# Fitting an antibody to a bacterial adhesin regulator

A glutamate on one of the target's helices stood out at this binding site, where the starting antibody surrounded it with hydrogen-bonding groups. The target was an adhesin biosynthesis transcription regulatory family protein from *Escherichia coli*, and the binder was an antibody Fv, made of heavy-chain and light-chain variable domains. All structures and binding outcomes described here were computed, and none was measured.

Target sequence: MVYNEIKTLPWDYYDRAGSMSHEHFMFLISLSAINSKKVIHALEGYFVHGLSRKEICMQYDISQGYLSISLRKIKKVNHAISNLVHFYIKASCKDVDNLT

Starting antibody: VH: DVQLQESGPSLVKPSQTLSLTCSVTGDSVTNSAWSWIRKFPGNRLEYMGYVKFNGNAVYNPSLKSRISITRDTSKNQYYLDLNSVTTEDTATYYCANGVLVYWGQGTLVTVSA VL: DIVLTQSPATLSVTPGNSVSLSCRASQSIDDLLHWYQQKSHESPRLLIKAASTRESGIPSRFSGSGSGTDFTLSINSVETEDFGMYFCQQYETQIYTFGGGTKLEIK

Predicted complex (target, then binder):
Amino acid sequence: MVYNEIKTLPWDYYDRAGSMSHEHFMFLISLSAINSKKVIHALEGYFVHGLSRKEICMQYDISQGYLSISLRKIKKVNHAISNLVHFYIKASCKDVDNLT
Amino acid sequence: DVQLQESGPSLVKPSQTLSLTCSVTGDSVTNSAWSWIRKFPGNRLEYMGYVKFNGNAVYNPSLKSRISITRDTSKNQYYLDLNSVTTEDTATYYCANGVLVYWGQGTLVTVSA
Amino acid sequence: DIVLTQSPATLSVTPGNSVSLSCRASQSIDDLLHWYQQKSHESPRLLIKAASTRESGIPSRFSGSGSGTDFTLSINSVETEDFGMYFCQQYETQIYTFGGGTKLEIK
Repeated sequence: MVYNEIKTLPWDYYDRAGSMSHEHFMFLISLSAINSKKVIHALEGYFVHGLSRKEICMQYDISQGYLSISLRKIKKVNHAISNLVHFYIKASCKDVDNLT
Repeated sequence: DVQLQESGPSLVKPSQTLSLTCSVTGDSVTNSAWSWIRKFPGNRLEYMGYVKFNGNAVYNPSLKSRISITRDTSKNQYYLDLNSVTTEDTATYYCANGVLVYWGQGTLVTVSA
Repeated sequence: DIVLTQSPATLSVTPGNSVSLSCRASQSIDDLLHWYQQKSHESPRLLIKAASTRESGIPSRFSGSGSGTDFTLSINSVETEDFGMYFCQQYETQIYTFGGGTKLEIK
């Protein structure tokens, strides 16, 4: 594990369309309060399949505003989990100055 | 409005690579997913795959890694390469957006010795 | 793969009469189904999205119904411009699949 190089991805990388695997996305859904199958499919279209917001609104018949709220819910869950990662992963590469 | 136009050869010999271009106007290829679909002579439609905003592609497993979908953001185009074609690949090939609302006019590609 | 079975394969109708086209999915796809029309020498045209929602600019004589596995496209008072192929398409999965099509032809 290379903790010294853990910042190779931008913090907002997974905020982008088509950035997530299906598995990653489904974990985030399971941790959210989102239960609507239509909304889950719409969000998957964005995060996994890389459909545009306009395409999603057309295909799933939802408003831009509603989509924006729903996207924010998933982004917030992902960012919260990202902030917890250090509690579960031990450093195996050490900076001598940081051990004291 | 988004417009898509297929271009490429109409005749390809067996074992060669079928290569097609889709030119996109009215939107950027970096703003969405973009699809390839083909229609066989018996009117059967097959979704071949798509390329995402970041250049990664997802393919129909039925094409057994013979397929490659790529893009050129500077030309606002995306491409289909289908390797090792046989007469079974004779079809009309369409490009389309990610939700299949905007389609090209289609281009017939015949694979024949 | 989700298989979509359309019936009948060919439907002959006199203009002015009404018809129904069937699409059956091999597993539940909720309402994640589109209907397309394709006339000769044209690309497919989206008619109905989400099983029942008519696309903008589509005449009101077209309607869709169903959910789960059984779907119907209805055309009330068929006009001569309606002849051609009709396809259903599922979008439950990221690799879309299409039905085999129904050819609507003049009787």

Residues are numbered sequentially along each chain. The glutamate, target Glu55, accepted hydrogen bonds from heavy-chain Ser32, Asn97 and the backbone of Gly98. Heavy-chain CDR-H2 lay against target Arg16 to Gly18, Val48 and His49, while Val99 and Val101 of CDR-H3 covered target Met58 and its surroundings. The light chain reached target Lys37, His41, His49 and the stretch from Met58 to Tyr60.

Each design was made from, and compared with, the best one so far, called the working design.

## Heavy-chain Phe53→Tyr and light-chain Lys49→Leu

Heavy-chain Phe53→Tyr in CDR-H2, combined with light-chain Lys49→Leu in the framework, gave a predicted loss. The phenylalanine had rested on target Arg16, Ala17 and Gly18, whereas tyrosine touched only Ala17. Leucine preserved the packing against target Met58 but, having no amino group, could not keep the lysine's hydrogen bond to that residue's backbone. Either mutation could have been responsible, and neither was retained.

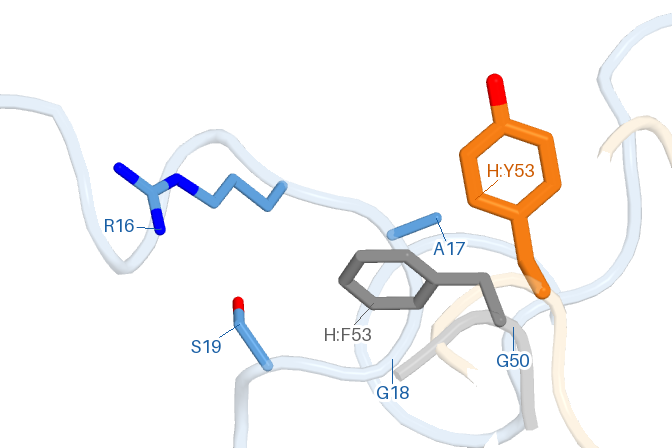
Heavy-chain Phe53→Tyr beside target Arg16 to Ser19 and Gly50, with the old side chain in gray, the new one in orange and target residues in blue. Throughout, dashed lines are the polar contacts of just the one model drawn; the description keeps to bonds found in a majority of the models.

## Heavy-chain Gly98→Arg and light-chain Tyr91→Val

With heavy-chain Gly98→Arg and light-chain Tyr91→Val, predicted binding was far weaker. Gly98 had bonded to target Glu55 through its backbone. Tyr91, in CDR-L3, had lain against target Gln59 and Tyr60 and bonded to the Gln59 backbone. No reliable binding arrangement emerged for the variant, so crowding by arginine and the loss of the aromatic ring remained only possible explanations.

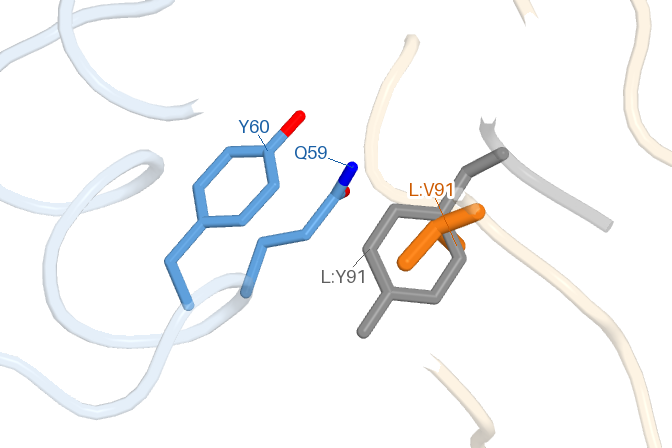
Light-chain Tyr91→Val with target Gln59 and Tyr60.

## Heavy-chain Tyr50→Leu and light-chain Tyr91→Ala

A large predicted loss followed heavy-chain Tyr50→Leu together with light-chain Tyr91→Ala. Tyr50, in CDR-H2, had both packed against and hydrogen-bonded to target His49. The mutations removed a ring and a hydroxyl from each of two parts of the interface, and the antibody could no longer be placed with confidence. Their separate costs were unknown, and the starting antibody remained the working design.

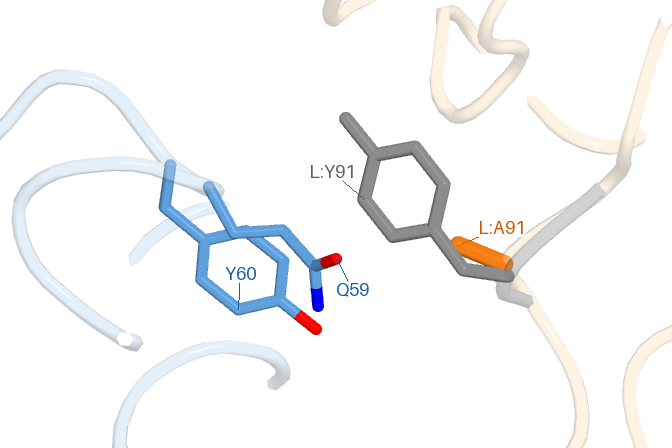
Light-chain Tyr91→Ala near target Gln59 and Tyr60, with the variant laid onto the earlier design's pose.

## Heavy-chain Ser32→Tyr and light-chain Glu92→Tyr

Heavy-chain Ser32→Tyr in CDR-H1 and light-chain Glu92→Tyr in CDR-L3 together improved predicted binding. Both traded a hydrogen bond for packing. Heavy-chain Tyr32 lay along target Lys54 and Glu55, where serine had bonded to Glu55, and light-chain Tyr92 rested on target His41, the glutamate's former partner. Charged side chains such as lysine have nonpolar stems, which may have offered a ring useful surface.

Nearby contacts changed too. Heavy-chain Asp27 gained a salt bridge to target Lys54, the heavy-chain Asn31 backbone bonded to target Ser52, and heavy-chain Ala33 exchanged its backbone bond with target Gly50 for packing on Leu51. Heavy-chain Lys52 left target Gly18, and heavy-chain Tyr50 now bonded to the backbone of target His49. Neither tyrosine could be credited alone, and both entered the working design.

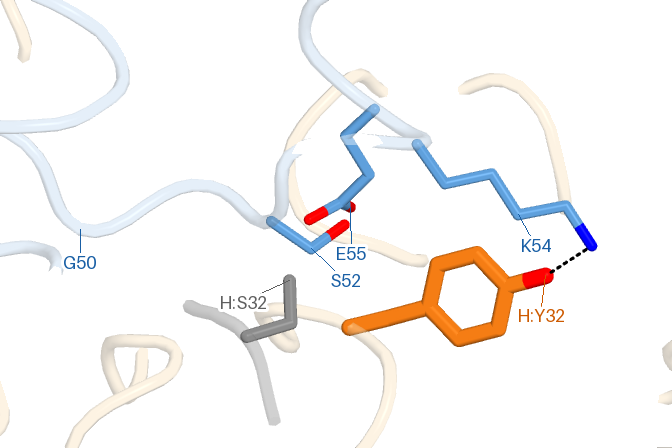
Heavy-chain Ser32→Tyr with target Gly50, Ser52, Lys54 and Glu55.

## Heavy-chain Tyr50→Arg and light-chain Leu32→Gly

Predicted affinity was much lower with heavy-chain Tyr50→Arg and light-chain Leu32→Gly. Arginine reproduced the tyrosine's packing and backbone bond at target His49, but glycine gave up the contact that Leu32, in CDR-L1, had made with target His41. Despite some new contacts elsewhere, CDR-H2 lost bonds to the backbones of target Val48 and Gly18. A gap beside His41 was a plausible cause, though the added charge could also have contributed.

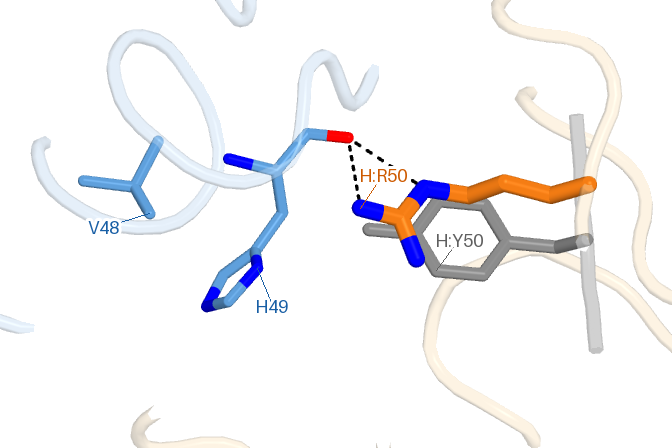
Heavy-chain Tyr50→Arg with target Val48 and His49.

## Heavy-chain Ala33→Tyr and Asn54→Gln

The heavy-chain pair Ala33→Tyr and Asn54→Gln sharply reduced predicted binding. Ala33, in CDR-H1, had touched target Leu51 while its backbone bonded to Glu55. Asn54, in CDR-H2, had bonded to the backbones of target Ala17 and Gly18. Both replacements were larger and might have disturbed these close approaches, but the modelled complex was too uncertain to show how.

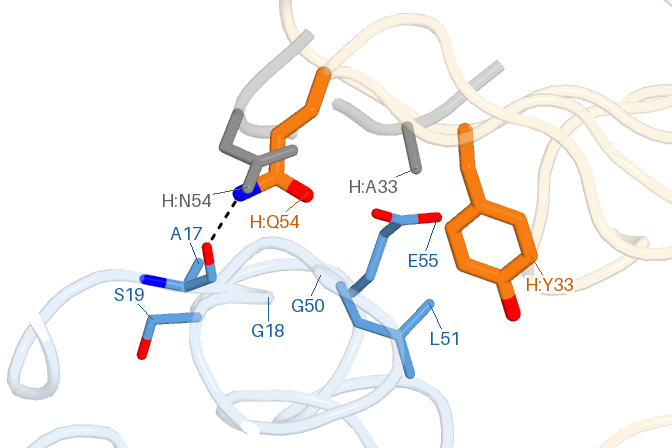
Heavy-chain Ala33→Tyr and Asn54→Gln with target Ala17 to Ser19, Gly50, Leu51 and Glu55.

## Heavy-chain Asn97→Arg

Heavy-chain Asn97→Arg, in CDR-H3, weakened predicted binding. Arginine might seem a natural partner for target Glu55, yet it hardly reached the glutamate to which asparagine had bonded. The antibody shifted, forming some new contacts while losing those of heavy-chain Tyr32 with target Lys54, Ala33 with Leu51, and Lys52 with Val48. The short amide probably supplied a geometry that a complementary charge could not replace.

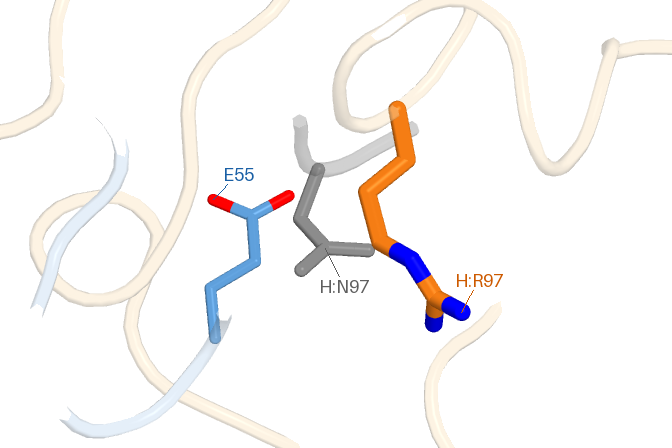
Heavy-chain Asn97→Arg with target Glu55.

## Heavy-chain Ala33→Tyr

On its own, heavy-chain Ala33→Tyr produced a large predicted loss. Again no dependable complex was obtained, so this mutation was sufficient for such a loss without Asn54→Gln. Alanine's methyl group had met target Leu51 while its backbone lay within bonding distance of Glu55, which suggested that there was too little room for a ring.

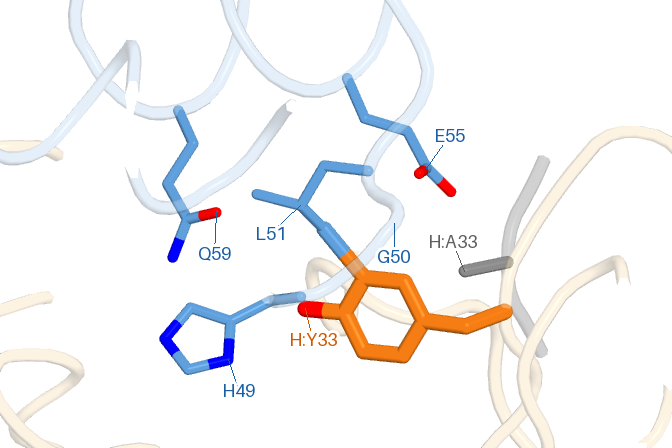
Heavy-chain Ala33→Tyr with target His49, Gly50, Leu51, Glu55 and Gln59.

## Heavy-chain Lys52→Arg

Heavy-chain Lys52→Arg left predicted binding essentially unchanged. Lysine had bonded to the backbone of target Val48 and packed against His49 and Gly50. Arginine kept the Val48 bond and Gly50 contact and added a bond to the His49 backbone. However, heavy-chain Ala33 lost its packing on target Leu51, and heavy-chain Phe53 and Asn54 lost bonds to target Gly50 and Gly18. These changes may have cancelled out, and lysine stayed.

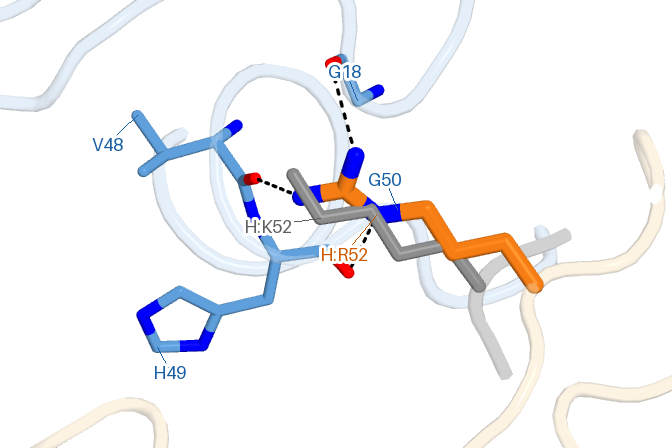
Heavy-chain Lys52→Arg with target Gly18, Val48, His49 and Gly50.

## Light-chain Asp30→Leu

Predicted affinity was about the same after light-chain Asp30→Leu in CDR-L1. Aspartate had formed a salt bridge with target Lys37 and a hydrogen bond with His41, while leucine simply packed against Lys37. Bonds from light-chain His34 to target Gln59 and from light-chain Gln94 to target His49 also disappeared. Exposed polar interactions compete with water, which may explain why they could be spared. The mutation was not adopted.

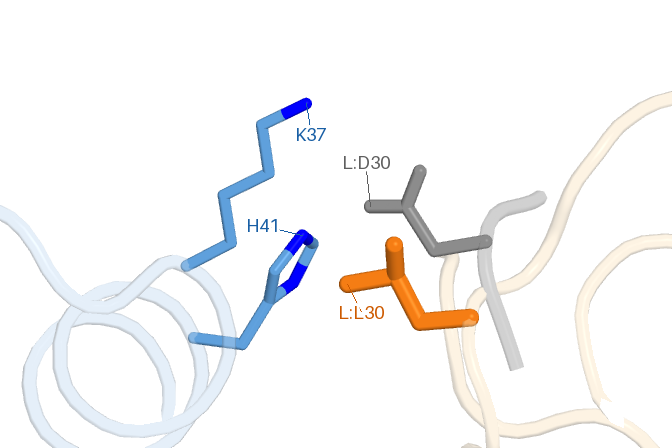
Light-chain Asp30→Leu with target Lys37 and His41.

## Light-chain Glu55→Ala

Light-chain Glu55→Ala, in CDR-L2, brought a predicted gain. This residue, distinct from the target's Glu55, made no persistent contact with the target before or after mutation. The only new interaction was a bond from heavy-chain Lys52 to the backbone of target Gly18, so the contacts offered little explanation. Removing a negative charge may have helped indirectly. The alanine joined both tyrosines in the working design.

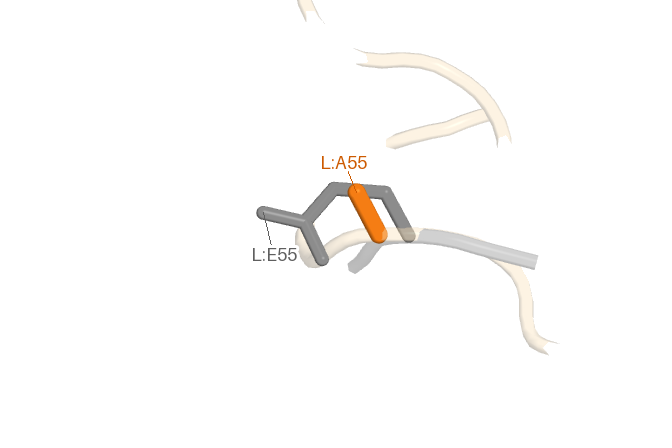
Light-chain Glu55→Ala, with no target residue close enough to be drawn.

## Light-chain Tyr91→Leu

Light-chain Tyr91→Leu greatly reduced predicted binding. Leucine still touched target Gln59 and Tyr60, as tyrosine had, but light-chain His34 lost its bond to Gln59 and heavy-chain Asn54 its bond to target Gly18. Each of those bonds had been lost in an earlier design without a net penalty. The likelier cause was that a branched side chain fitted this surface less well than a flat ring.

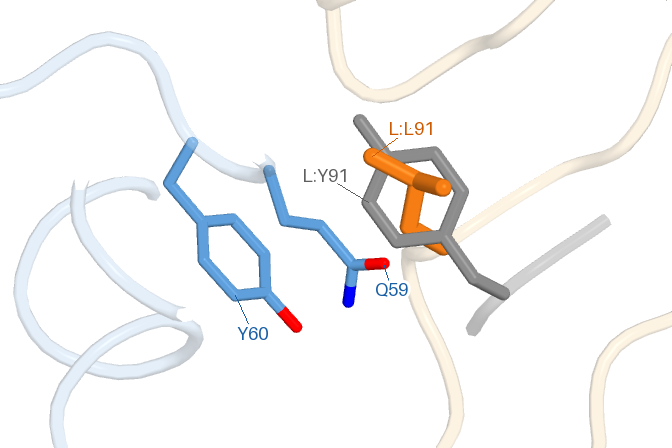
Light-chain Tyr91→Leu with target Gln59 and Tyr60.

## Light-chain Leu32→Tyr

With light-chain Leu32→Tyr, predicted affinity fell steeply. Tyrosine kept the leucine's contact with target His41 and extended to Glu44, adding packing and a hydrogen bond. Across the interface, however, the heavy chain rearranged: Asn31 and Phe53 found new contacts, while Tyr32, Ala33 and Lys52 lost their holds on target Lys54, Leu51 and Val48, respectively. The larger side chain seemed to have gained locally at the expense of the overall fit.

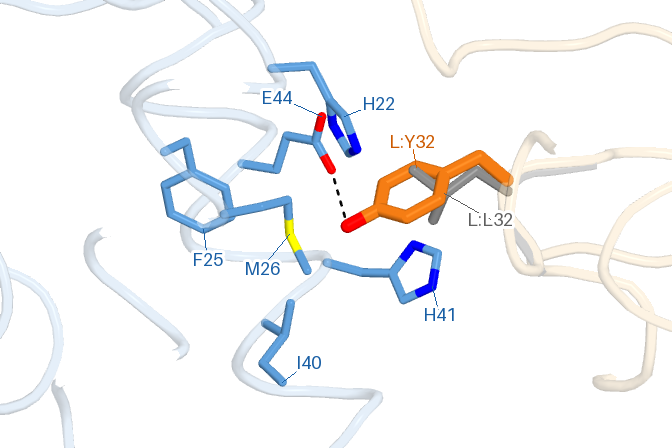
Light-chain Leu32→Tyr with target His22, Phe25, Met26, Ile40, His41 and Glu44, the old binder laid onto the new pose.

## Light-chain Tyr91→Arg

Light-chain Tyr91→Arg made predicted binding much weaker. Arginine packed against and bonded to target Gln59 but lost the tyrosine's contact with Tyr60. Light-chain His34 now touched Gln59 without bonding to it, and light-chain Tyr92 came away from target His41. Like leucine, arginine appeared unable to stand in for the aromatic ring.

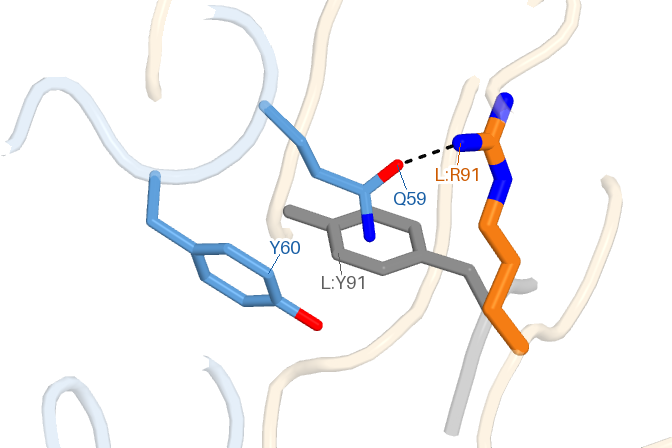
Light-chain Tyr91→Arg with target Gln59 and Tyr60.

## Heavy-chain Phe53→Leu

Predicted binding was stronger with heavy-chain Phe53→Leu. Leucine kept the packing on target Ala17 and Ser52 and the backbone bond to Gly50, while heavy-chain Asp27 lost its salt bridge to target Lys54. A smaller hydrophobic group may have settled more easily between the target's loops, although the contacts did not account for the gain. The mutation was carried into the working design.

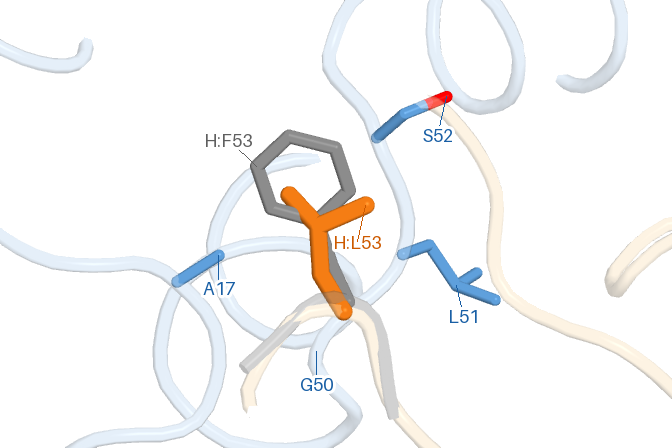
Heavy-chain Phe53→Leu with target Ala17, Gly50, Leu51 and Ser52.

## Heavy-chain Asn97→Ser and light-chain Tyr91→Leu

Combining heavy-chain Asn97→Ser with light-chain Tyr91→Leu gave a predicted loss. Serine, shorter than asparagine, made only glancing contact with target Glu55. Leucine again touched target Gln59 and Tyr60, and again the bond from light-chain His34 to Gln59 disappeared. Light-chain Leu32 reached target Tyr60, but heavy-chain Ala33 left target Leu51. The loss was milder than with Tyr91→Leu alone, but the working design had changed, so serine could not be credited with the difference. Neither mutation was kept.

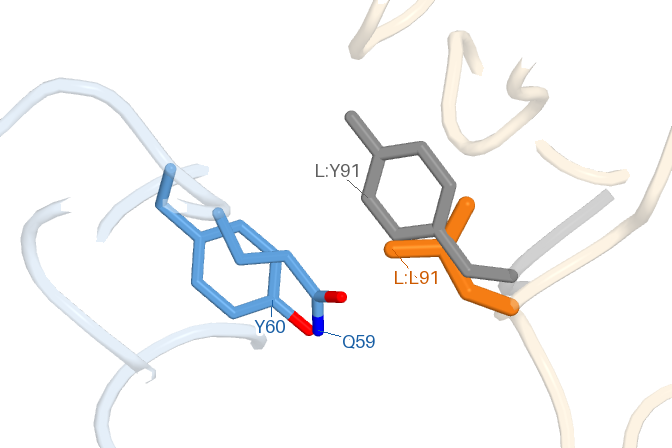
Light-chain Tyr91→Leu with target Gln59 and Tyr60.

## The final design and what the target favored

The best design carried heavy-chain Ser32→Tyr and Phe53→Leu with light-chain Glu55→Ala and Glu92→Tyr. Its interface was modelled with confidence, and its predicted binding was far stronger than that of the starting antibody.

Final antibody: VH: DVQLQESGPSLVKPSQTLSLTCSVTGDSVTNYAWSWIRKFPGNRLEYMGYVKLNGNAVYNPSLKSRISITRDTSKNQYYLDLNSVTTEDTATYYCANGVLVYWGQGTLVTVSA VL: DIVLTQSPATLSVTPGNSVSLSCRASQSIDDLLHWYQQKSHESPRLLIKAASTRASGIPSRFSGSGSGTDFTLSINSVETEDFGMYFCQQYYTQIYTFGGGTKLEIK

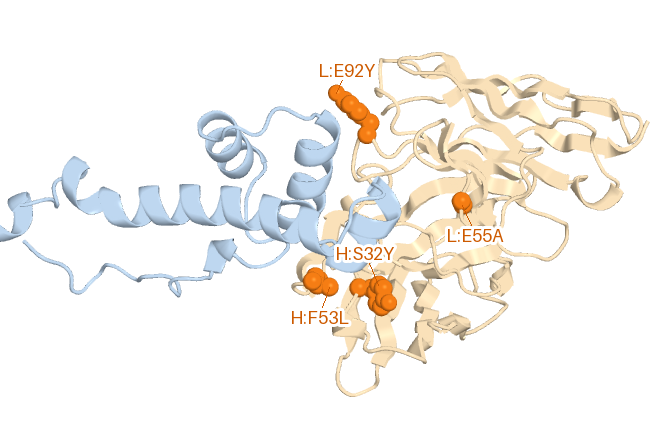
The final complex, with the target in pale blue, the antibody in pale orange and side chains that differ from the start as orange spheres.

Around target Glu55 and Leu51, the predictions favored a compact heavy-chain surface: alanine at 33, asparagine at 97 and the backbone of Gly98, with Val99 and Val101 packing against the same helix. The target's segment from Val48 to Ser52 was met by heavy-chain Tyr50, a basic residue at 52 and a hydrophobic one at 53, where leucine was preferred to phenylalanine.

On the light chain, they favored tyrosine at 91 against target Gln59 and Tyr60, and a medium-sized leucine at 32 against target His41. Tyrosines at heavy-chain 32 and light-chain 92 were favored as a pair, as was alanine over glutamate at light-chain 55. The salt bridge to target Lys37 appeared dispensable.

The predictions argued against bulk at heavy-chain 33 or light-chain 32, arginine at heavy-chain 97, and replacing the ring of light-chain Tyr91. They also gave little reward for a new hydrogen bond when it came at the cost of the surrounding fit.